The target is a sigma-70 family RNA polymerase sigma factor from Fodinicola, possibly one domain of the full protein. Factors of this family direct bacterial RNA polymerase to promoters.

Target sequence: MTYAMADGEPAVASGGEVARRLEEIYRATYQRLVLAAYALTGDLPEAQDAVQEAFLKAIARPAKALAADSPEAWLRTVALNVARSRFRRRVRLDTLIRREPPPTTLPGIGSERLEIMAAMRKLPAVQAEAIALHHLADLSVEEVARTLRTSANTIKTRLVRGRAALARLLDDDTFAALDGEEVAR

The binder is a nanobody, numbered sequentially along its chain and not by an antibody scheme.

Starting design: QVQLQESGGGSVQAGGSLKLSCAASGRTDSILFMGWFRQAPGQDREFVATITRRGTAVYADSVKGRFTISRDNAKNTGYLQMNSLKPEDTAVYYCAAWVGDRALGTFEGIYWGQGTQVTVSS

Modelled complex:
């Protein structure tokens, strides 16, 4: 895979169709992935770095992205694997969330999302992980189960319990912003 | 509105080393990533390495372990240390900067330098 050139002028990333698609997908998903990575890492700069590293890995190996059925899903999976690999899931997430409070404001992230992040700090780590991957990063229950190396039924239980806890912690409008998806059994 | 100037290219024998520099000017606070690509005669431009503002680097498989990318944010300069050079590393090396807004995750575009020649003799 190669990239086309524009001599000394600003340009959209040129080259193959895959590179352009990856940049568009990155832009469309960046905020969601940063929030999910933050829920996993507890450190906003680290979360931003993890998502950026995933994008760099995609442009370094565009042939892998072409082999994927969905370049968006591939980028999402890489970003969350990077975030997870930087921190141990349960122990690190628990520790980092306690050490670094969520930001009070951030450009491009609505106040409802920031409130969800703060409420997630009050959840057991395994429930917060399931919520972050499924609702914030848009992984299916099966994808979450594979990522966390547990059963789909375990993830469904964690989601039910995590959502119930968030419903008690958040007002109705903020809780509705978490998703519009059906609850897993 | 970002200008990039490469330097440090030249000729070396196989096994040698070179260090490339890329000085950025203009809207340097908007640079999200810096990177290096290369183009051999008759070939399309290929990825070599990239680095985030905080120092996370990604490399092409063909250069891993031999090349090291770095950046000095205070000087707005990126570097590519190339060790154990091989004749197949012969190419024009281009500095690249992805410009955009980190908080929003958007790209304005990629800015390119004019290139610097690296020639590795057998």
């Amino acid at each position: 895979m190669t990239y086309a050139m524009a001599d000394g002028e600003p340009a959209v990333a040129s080259g193959g169709e895959v590179a352009r698609r990856l940049e568009e997908i990155y832009r469309a998903t960046y905020q969601r992935l940063v929030l999910a990575a933050y829920a996993l890492t507890g450190d906003l700069p680290e979360a931003q770095d993890a998502v950026q590293e995933a994008f760099l890995k995609a442009i370094a190996r565009p042939a892998k992205a072409l082999a994927a059925d969905s370049p968006e899903a591939w980028l999402r999976t890489v970003a969350l694997n990077v975030a997870r690999s930087r921190f141990r899931r349960r122990v690190r997430l628990d520790t980092l969330i306690r050490r670094e409070p969520p930001p009070t404001t951030l450009p491009g992230i609505g106040s409802e999302r920031l409130e969800i992040m703060a409420a997630m700090r009050k959840l057991p780590a395994v429930q917060a992980e399931a919520i972050a991957l499924h609702h914030l990063a848009d992984l299916s229950v099966e994808e979450v189960a594979r990522t966390l190396r547990t059963s789909a039924n375990t993830i469904k239980t964690r989601l039910v319990r995590g959502r119930a806890a968030l419903a008690r912690l958040l007002d109705d409008d903020t809780f509705a912003a978490l998703d519009g998806e059906e609850v897993a059994r | 509105q970002v200008q990039l100037q490469e330097s440090g290219g030249g000729s070396v024998q196989a096994g040698g080393s070179l260090k490339l520099s890329c000085a950025a000017s203009g809207r340097t606070d908007s640079i999200l990533f810096m990177g290096w690509f290369r183009q051999a005669p008759g070939q399309d431009r290929e990825f070599v390495a990239t680095i985030t503002r905080r120092g996370t680097a990604v490399y092409a498989d063909s250069v891993k372990g031999r090349f090291t990318i770095s950046r000095d944010n205070a000087k707005n300069t990126g570097y590519l240390q190339m060790n154990s050079l091989k004749p197949e590393d012969t190419a024009v090396y281009y500095c690249a900067a992805w410009v955009g807004d980190r908080a929003l995750g958007t790209f304005e575009g990629i800015y390119w330098g004019q290139g610097t020649q690296v020639t590795v003799s057998s």

The site is mostly helical. On the target, Tyr26, Phe55, Leu56 and Ile59 offer hydrophobic surface, bordered by charged residues including Glu23, Glu46, Asp49 and Arg86, with the N-terminal segment and the loop around Pro107 nearby. All structures and binding changes described here are a computational model's predictions, not observations.

Each mutant is compared with the parent sequence, meaning the best design up to that point. Replacements are always in the binder and come in sets, so explanations of their individual effects are inferences.

## Mutant 1

Changing Arg54 to Lys in CDR2, with Ala103 to Gly and Gly109 to Ser in CDR3, gives a mutant that underperforms in silico. Arg54 forms salt bridges with the target's Glu46 and Asp49. Lysine keeps only Asp49 and sits near the like charge of target Arg86, so arginine's broader charged group may suit this acidic patch better. Gly103 loses the backbone hydrogen bond to target Gln31 and most of the packing on Pro107, while Ser109 only grazes target Glu23. The pose shifts, and binder Thr56 loses its hydrogen bond to Arg86.

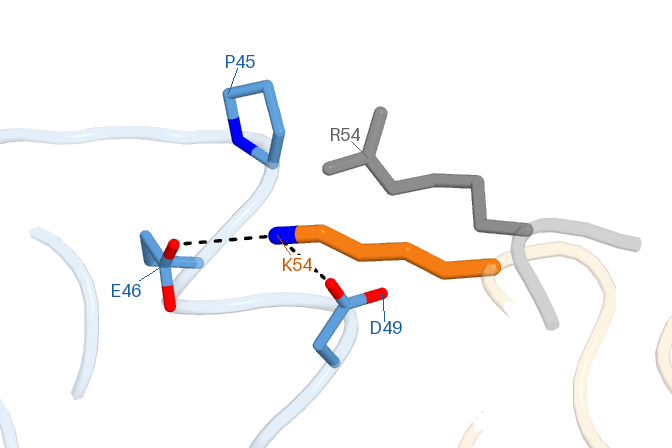
Arg54 to Lys near target Pro45, Glu46 and Asp49, with the old side chain gray, the new one orange and target residues blue. The close-ups each come from a single predicted structure, whose polar contacts are dashed; the text goes by what most predictions agree on, which may be fewer bonds.

## Mutant 2

Phe33 to Leu in CDR1, together with Gly105 to Ile and Gly109 to Ala in CDR3, underperforms by a wide margin in silico. No reliable pose emerges. In the parent sequence, Phe33 rests against target Gln52, Phe55 and Leu56, a surface that leucine may cover less fully. Gly105 lightly touches target Tyr26, Arg27, Tyr30 and Gln31, where a branched side chain could crowd the loop. Gly109 has no lasting contact to lose.

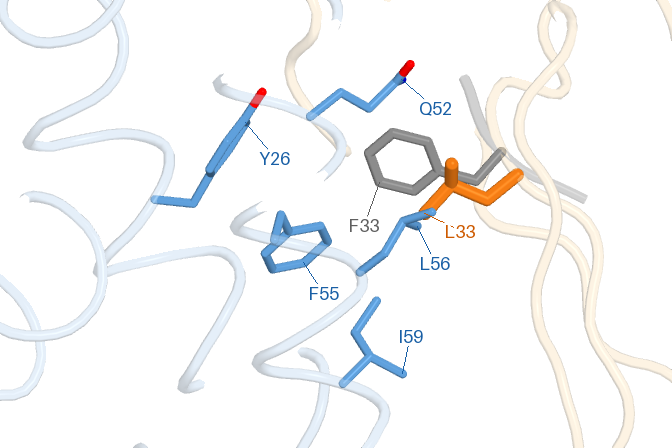
Phe33 to Leu, with target Tyr26, Gln52, Phe55, Leu56 and Ile59.

## Mutant 3

Three CDR3 replacements, Leu104 to Gly, Ile110 to Val and Tyr111 to Arg, together underperform in silico. Gly104 makes a backbone hydrogen bond to target Gln31, which leucine only brushed, but binder Ala103 loses its own bond to that residue. Val110 is as peripheral as the isoleucine was. Arg111 finds no stable partner in place of tyrosine's packing on target Pro10, and the bond from binder Thr56 to target Arg86 disappears. The one gain seems too small to offset these losses.

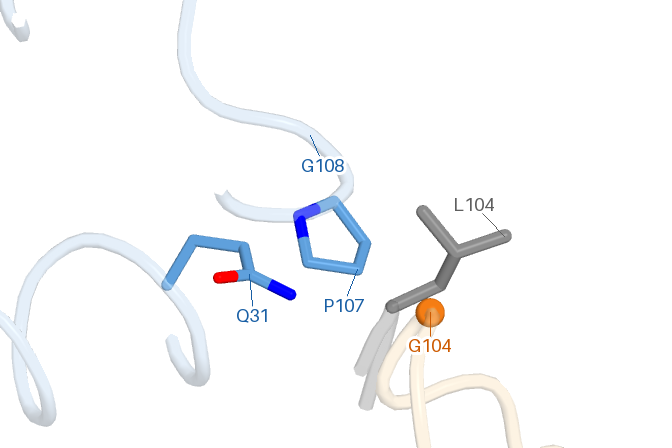
Leu104 to Gly, with target Gln31, Pro107 and Gly108.

## Mutant 4

With Phe33 to Trp, Thr52 to Arg in CDR2 and Gly105 to Gln, the design underperforms severely in silico. The model cannot place it with confidence. All three replacements add bulk: at position 33 against the target's Phe55 and Leu56, at 52 where threonine skims Gln52 and Leu56, and at 105 beside Tyr26 and Tyr30. Crowding is plausible, though there is no dependable structure to confirm it.

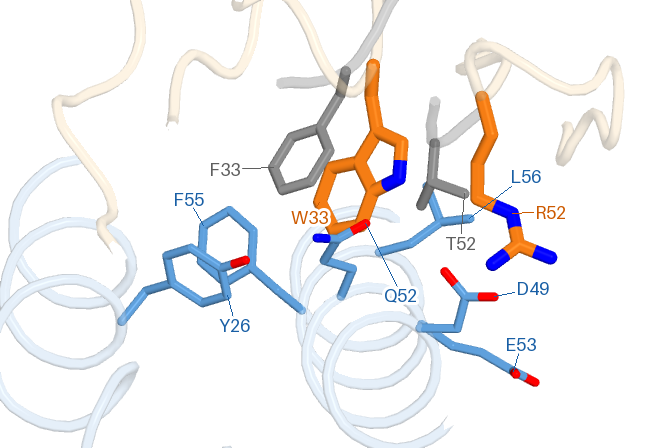
Phe33 to Trp and Thr52 to Arg, with target Tyr26, Asp49, Gln52, Glu53, Phe55 and Leu56.

## Mutant 5

This mutant combines Val58 to Thr in CDR2 with Leu104 to Ile and Gly105 to Leu, and it underperforms in silico. Ile104 packs on target Pro107, and Leu105 reaches a broad patch including target Gln31, Val34, Leu35 and Leu44. The pose shifts, however. Binder Trp98 and Phe107 gain packing, but Thr56 lets go of target Glu53 and Arg86, and Arg102 loses its backbone bond to target Tyr30. The more polar Thr58 also gives up valine's close fit on target Leu56 and Lys57. New hydrophobic contact apparently fails to repay the disruption.

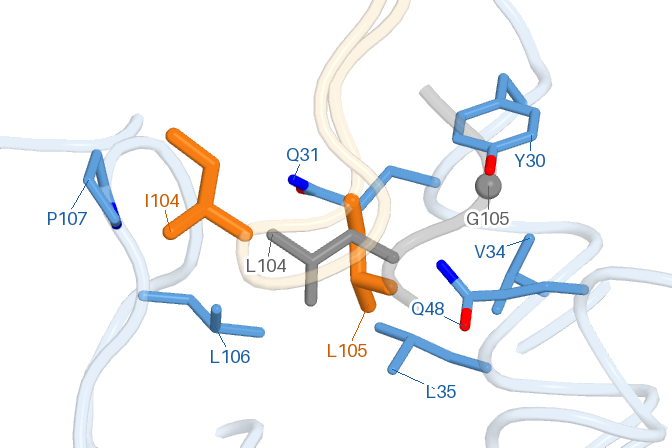
Gly105 to Leu and Leu104 to Ile, with the old binder laid onto the new pose near target Gln31, Val34, Leu35 and Pro107.

## Mutant 6

Thr52 to Ala, Phe107 to Tyr and Gly109 to Gln yield a design that falls far short of the parent sequence in silico. It has no credible pose. Thr52 and Gly109 have little or no contact beforehand, whereas binder Phe107 packs on target Glu23, Tyr26 and Phe55. An added hydroxyl may be hard to fit there, but the other replacements could also disturb their loops.

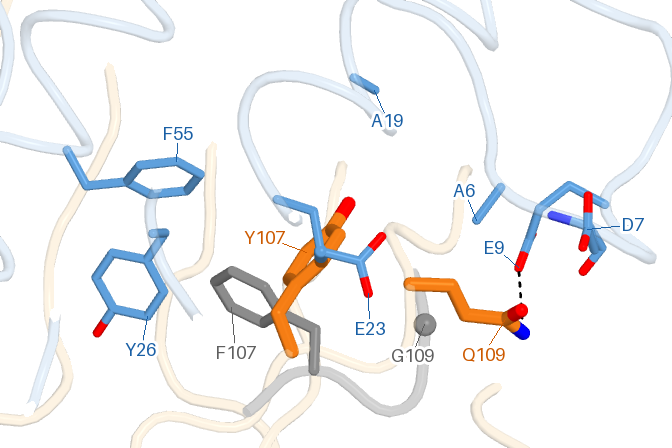
Phe107 to Tyr and Gly109 to Gln, with target residues including Glu23, Tyr26 and Phe55.

## Mutant 7

In CDR3, Trp98 to Ser, Gly105 to Gln and Thr106 to Gln underperform in silico. The binder adopts a different pose, in which Gln105 packs on target Gln31 and Leu44 and hydrogen bonds to Gln48. Ser98 loses tryptophan's contact with target Ile59, and Gln106 only brushes target Tyr30, where threonine had packed on Arg27. As in mutant 5, a side chain at 105 finds partners, but with the binder displaced.

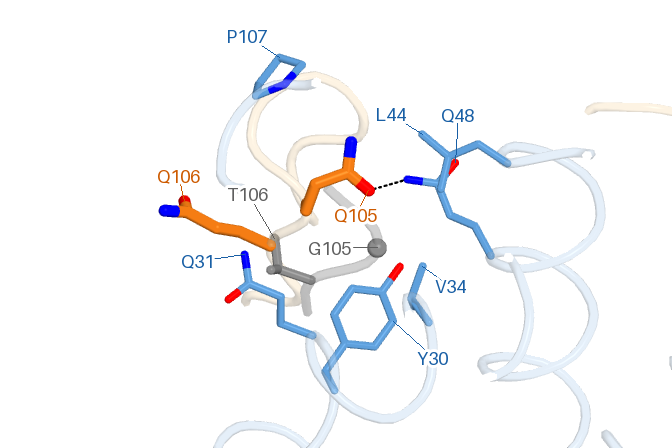
Gly105 to Gln and Thr106 to Gln, with the old binder laid onto the new pose near target Tyr30, Gln31, Leu44 and Gln48.

## Mutant 8

A design carrying Arg54 to Gln, Trp98 to Tyr and Ala103 to Phe underperforms heavily in silico. Gln54 packs on target Pro45 and Asp49 but, being neutral, forms no salt bridges. Tyr98 preserves the contact with target Ile59. Phe103 keeps target Pro107 and adds Leu44, but lacks the backbone bond to Gln31. Binder Thr52 and Thr56 both gain hydrogen bonds to target Asp49. Losing the positive charge is a likely cost, although the contacts do not fully explain so large a drop.

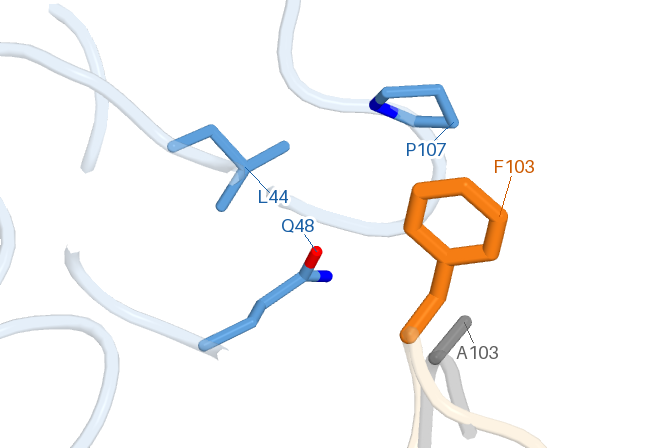
Ala103 to Phe, with target Leu44, Gln48 and Pro107.

## Mutant 9

Thr50 to Tyr in CDR2, alongside Gly109 to Gln and Ile110 to Leu, also underperforms greatly in silico. No trustworthy pose is found. Positions 109 and 110 have at most glancing contact in the parent sequence, but Thr50 sits directly on target Leu56. An aromatic ring may not fit in the space that threonine occupies.

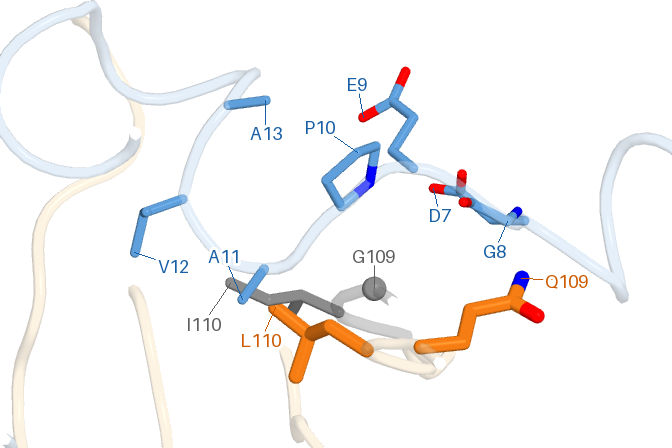
Ile110 to Leu and Gly109 to Gln, with the target segment from Asp7 to Ala13.

## Mutant 10

Arg102 to Ala, Thr106 to Val and Gly109 to Leu, all in CDR3, produce a mutant that outperforms the parent sequence in silico. Valine, similar in shape to threonine but nonpolar, packs on target Tyr30 instead of Arg27. Ala102 loses the backbone bond to Tyr30, and Leu109 makes no steady contact.

Elsewhere, binder Gly105 gains a backbone bond to target Tyr26, and binder Thr52 and Thr56 hydrogen bond to target Asp49. Binder Arg54 now salt-bridges only to Glu46, and Ala103 loses its bond to Gln31. The benefit may come from a better-seated CDR3, but no single replacement can be credited. All three are carried forward into the new parent sequence.

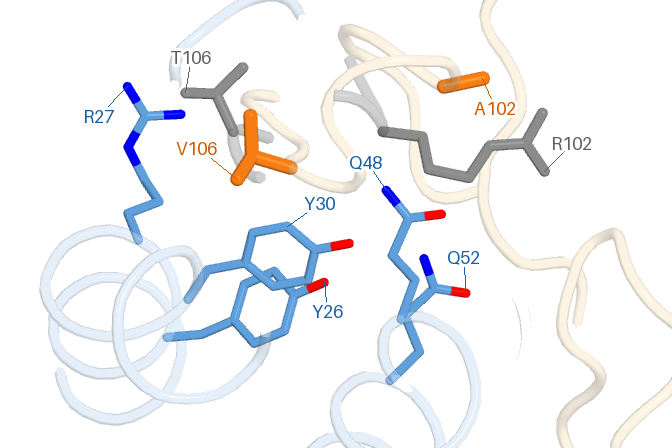
Arg102 to Ala and Thr106 to Val, with target Tyr26, Arg27, Tyr30, Gln48 and Gln52.

## Mutant 11

Thr50 to Asn, Thr56 to Ser and Gly105 to Arg lead to a design that underperforms drastically in silico. Its placement is unresolved. Asparagine offers a more polar surface to target Leu56. Serine keeps the hydroxyl with which Thr56 can bond to target Asp49 and Arg86, but drops a methyl group that may help it pack on Glu53. Arginine adds a long side chain just where the binder's backbone meets target Tyr26.

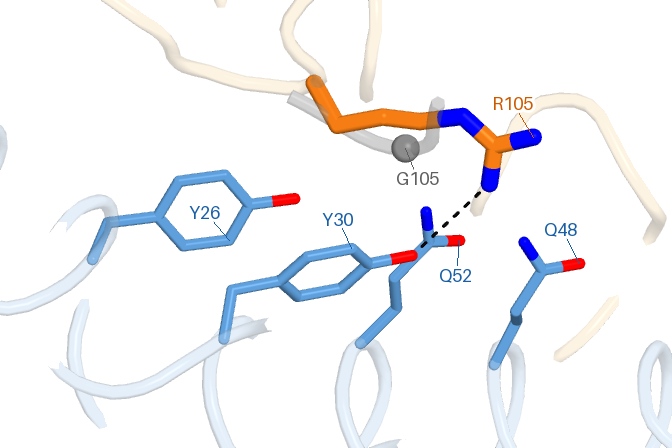
Gly105 to Arg, with target Tyr26, Tyr30, Gln48 and Gln52.

## Mutant 12

The combination of Thr52 to Ile, Leu104 to Ile and Gly105 to Ser underperforms in silico. Ser105 keeps the backbone bond to target Tyr26 and adds hydrogen bonds to Tyr30 and Gln52. Ile104 retains target Pro107 but loses Gly108 and the backbone bond to Tyr30 that Leu104 makes in the current parent sequence. Ile52 packs on target Asp49 and Leu56 but has no hydroxyl to offer. Binder Thr56 also loses its bond to Asp49, although Arg54 regains its salt bridge there. Placing a nonpolar group against this carboxylate may outweigh what serine adds.

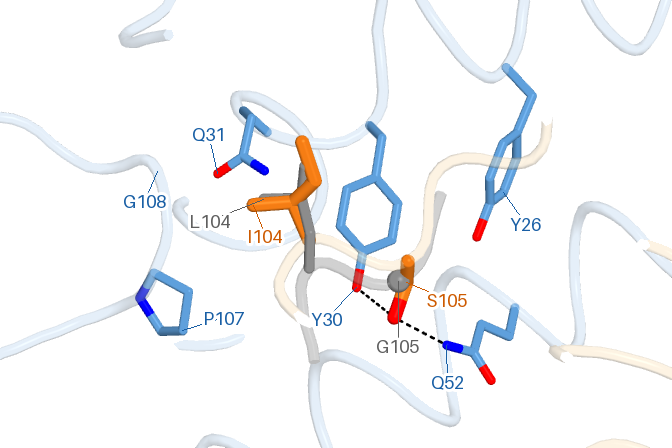
Gly105 to Ser and Leu104 to Ile, with target Tyr26, Tyr30, Gln31, Gln52, Pro107 and Gly108.

## Mutant 13

After Arg54 to Tyr, Leu104 to His and Val106 to Arg, the binder underperforms sharply in silico. It settles into no convincing pose. Tyrosine removes the charge that pairs with target Glu46, while histidine and arginine put polar groups where nonpolar ones packed on target Pro107 and Tyr30. Arg106 might also be repelled by target Arg27.

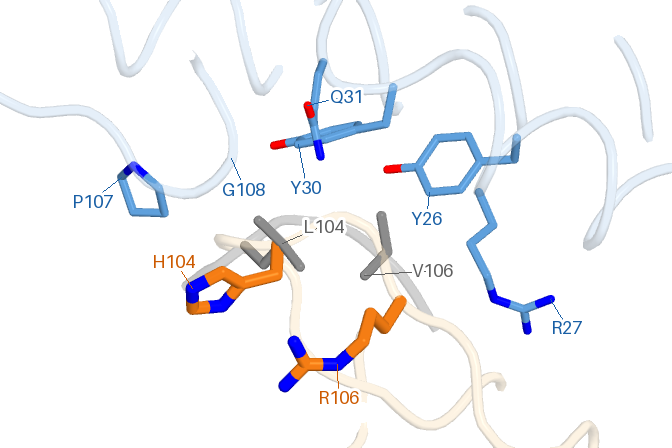
Leu104 to His and Val106 to Arg, with target Tyr26, Arg27, Tyr30, Gln31, Pro107 and Gly108.

## Mutant 14

Leu104 to Phe, Gly105 to Phe and Ile110 to Met underperform in silico as a set. Phe105 packs on target Tyr26, Tyr30 and Gln52, but the backbone bond to Tyr26 is gone. Phe104 loses leucine's hold on target Tyr30, Pro107 and Gly108, and Met110 remains marginal. The pose shifts, with binder Val106 leaving Tyr30 and binder Phe107 leaving Tyr26. The new rings appear to displace existing contacts.

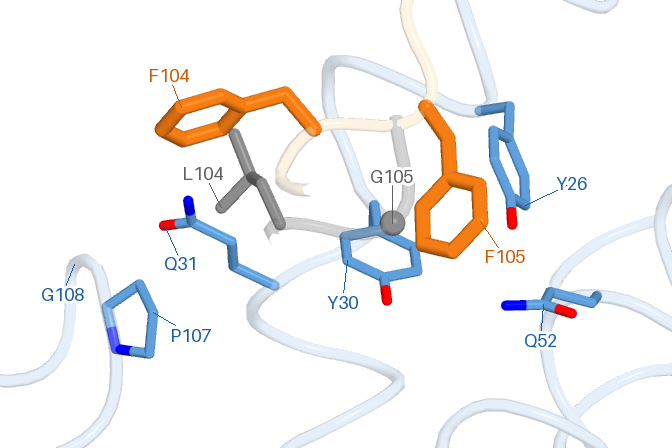
Leu104 to Phe and Gly105 to Phe, with target Tyr26, Tyr30, Gln31, Gln52, Pro107 and Gly108.

## Mutant 15

With Leu32 to Asn in CDR1, plus Phe107 to Ala and Ile110 to Lys, the design outperforms the parent sequence in silico. Ala107 still packs on target Tyr26 and Phe55, though it loses Glu23 and a backbone bond to Arg27. Asn32 and Lys110 make no steady contact, and replace hydrophobic residues that scarcely reached the target.

The pose shifts. Binder Ala102 and Leu109 gain backbone bonds to target Tyr30 and Glu23 respectively, and Val106 moves from Tyr30 to Arg27. Binder Trp98 leaves target Ile59, and Gly105 loses its bond to Tyr26. The smaller residue at 107 may let CDR3 settle more favorably, though its effect is not isolated. All three replacements pass into the parent sequence.

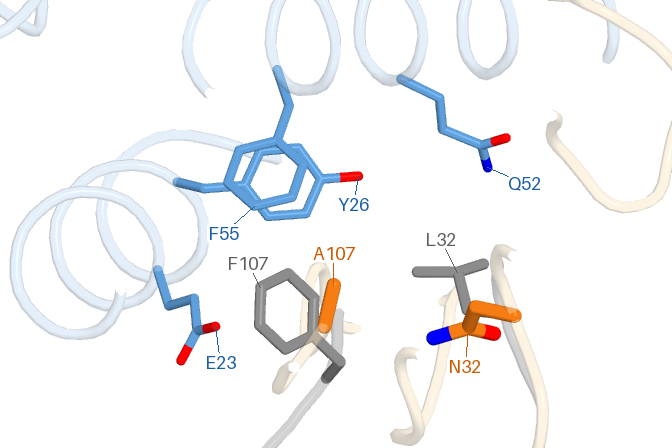
Phe107 to Ala and Leu32 to Asn, with target Glu23, Tyr26, Gln52 and Phe55.

## Mutant 16

Thr50 to Phe, Thr56 to Lys and Ala103 to Lys make a mutant that underperforms markedly in silico. No pose can be assigned with confidence. Phenylalanine brings bulk against target Leu56, and lysine at 56 puts a positive charge where threonine hydrogen bonds to target Arg86. Ala103 has only light contact beforehand. Tyrosine, asparagine and phenylalanine at position 50 all accompany loss of the pose, which suggests a snug fit for threonine.

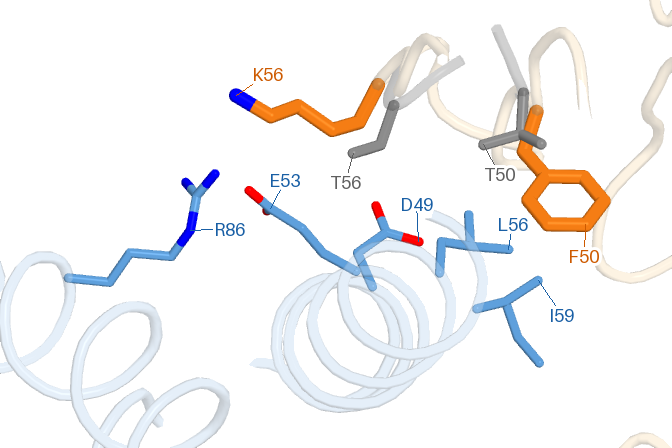
Thr56 to Lys and Thr50 to Phe, with target Asp49, Glu53, Leu56, Ile59 and Arg86.

## What the predictions favor

The best design is mutant 15, which far outperforms the starting design in silico, with a moderately confident predicted interface. It carries Leu32 to Asn, Arg102 to Ala, Thr106 to Val, Phe107 to Ala, Gly109 to Leu and Ile110 to Lys.

Final design: QVQLQESGGGSVQAGGSLKLSCAASGRTDSINFMGWFRQAPGQDREFVATITRRGTAVYADSVKGRFTISRDNAKNTGYLQMNSLKPEDTAVYYCAAWVGDAALGVAELKYWGQGTQVTVSS

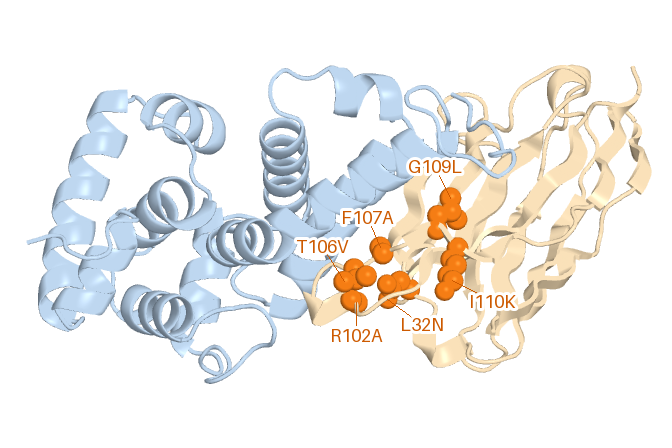
The final complex, with the target pale blue, the binder pale orange and side chains that differ from the start shown as orange spheres.

The predictions favor a closely fitted core around the target's Phe55 and Leu56, formed by the binder's aromatic Phe33, compact Thr50 and nonpolar Val58. Next to it, they favor arginine at binder position 54 for target Glu46 and Asp49, and threonine at 56 for Glu53 and Arg86.

The framework contributes too, although no mutant tests it. Binder Phe47 packs on target Ile59 and Ala60, Asp61 pairs with target Arg61, and Phe37, Asp44 and Arg45 hold the target's N-terminal segment.

In CDR3, the preferred design has small nonpolar side chains and backbone hydrogen bonds. Val106 lies on target Arg27 and Ala107 on Tyr26 and Phe55, while the backbones of Ala102 and Leu109 engage Tyr30 and Glu23. Glycine remains the choice at 105, since every mutant replacing it underperforms in silico, even when it gains contacts.

With the caveat that no replacement is tested alone, the predictions argue against altering binder Phe33 or Thr50, replacing Arg54, putting a positive charge near target Arg86, or adding bulk at binder positions 103 to 105.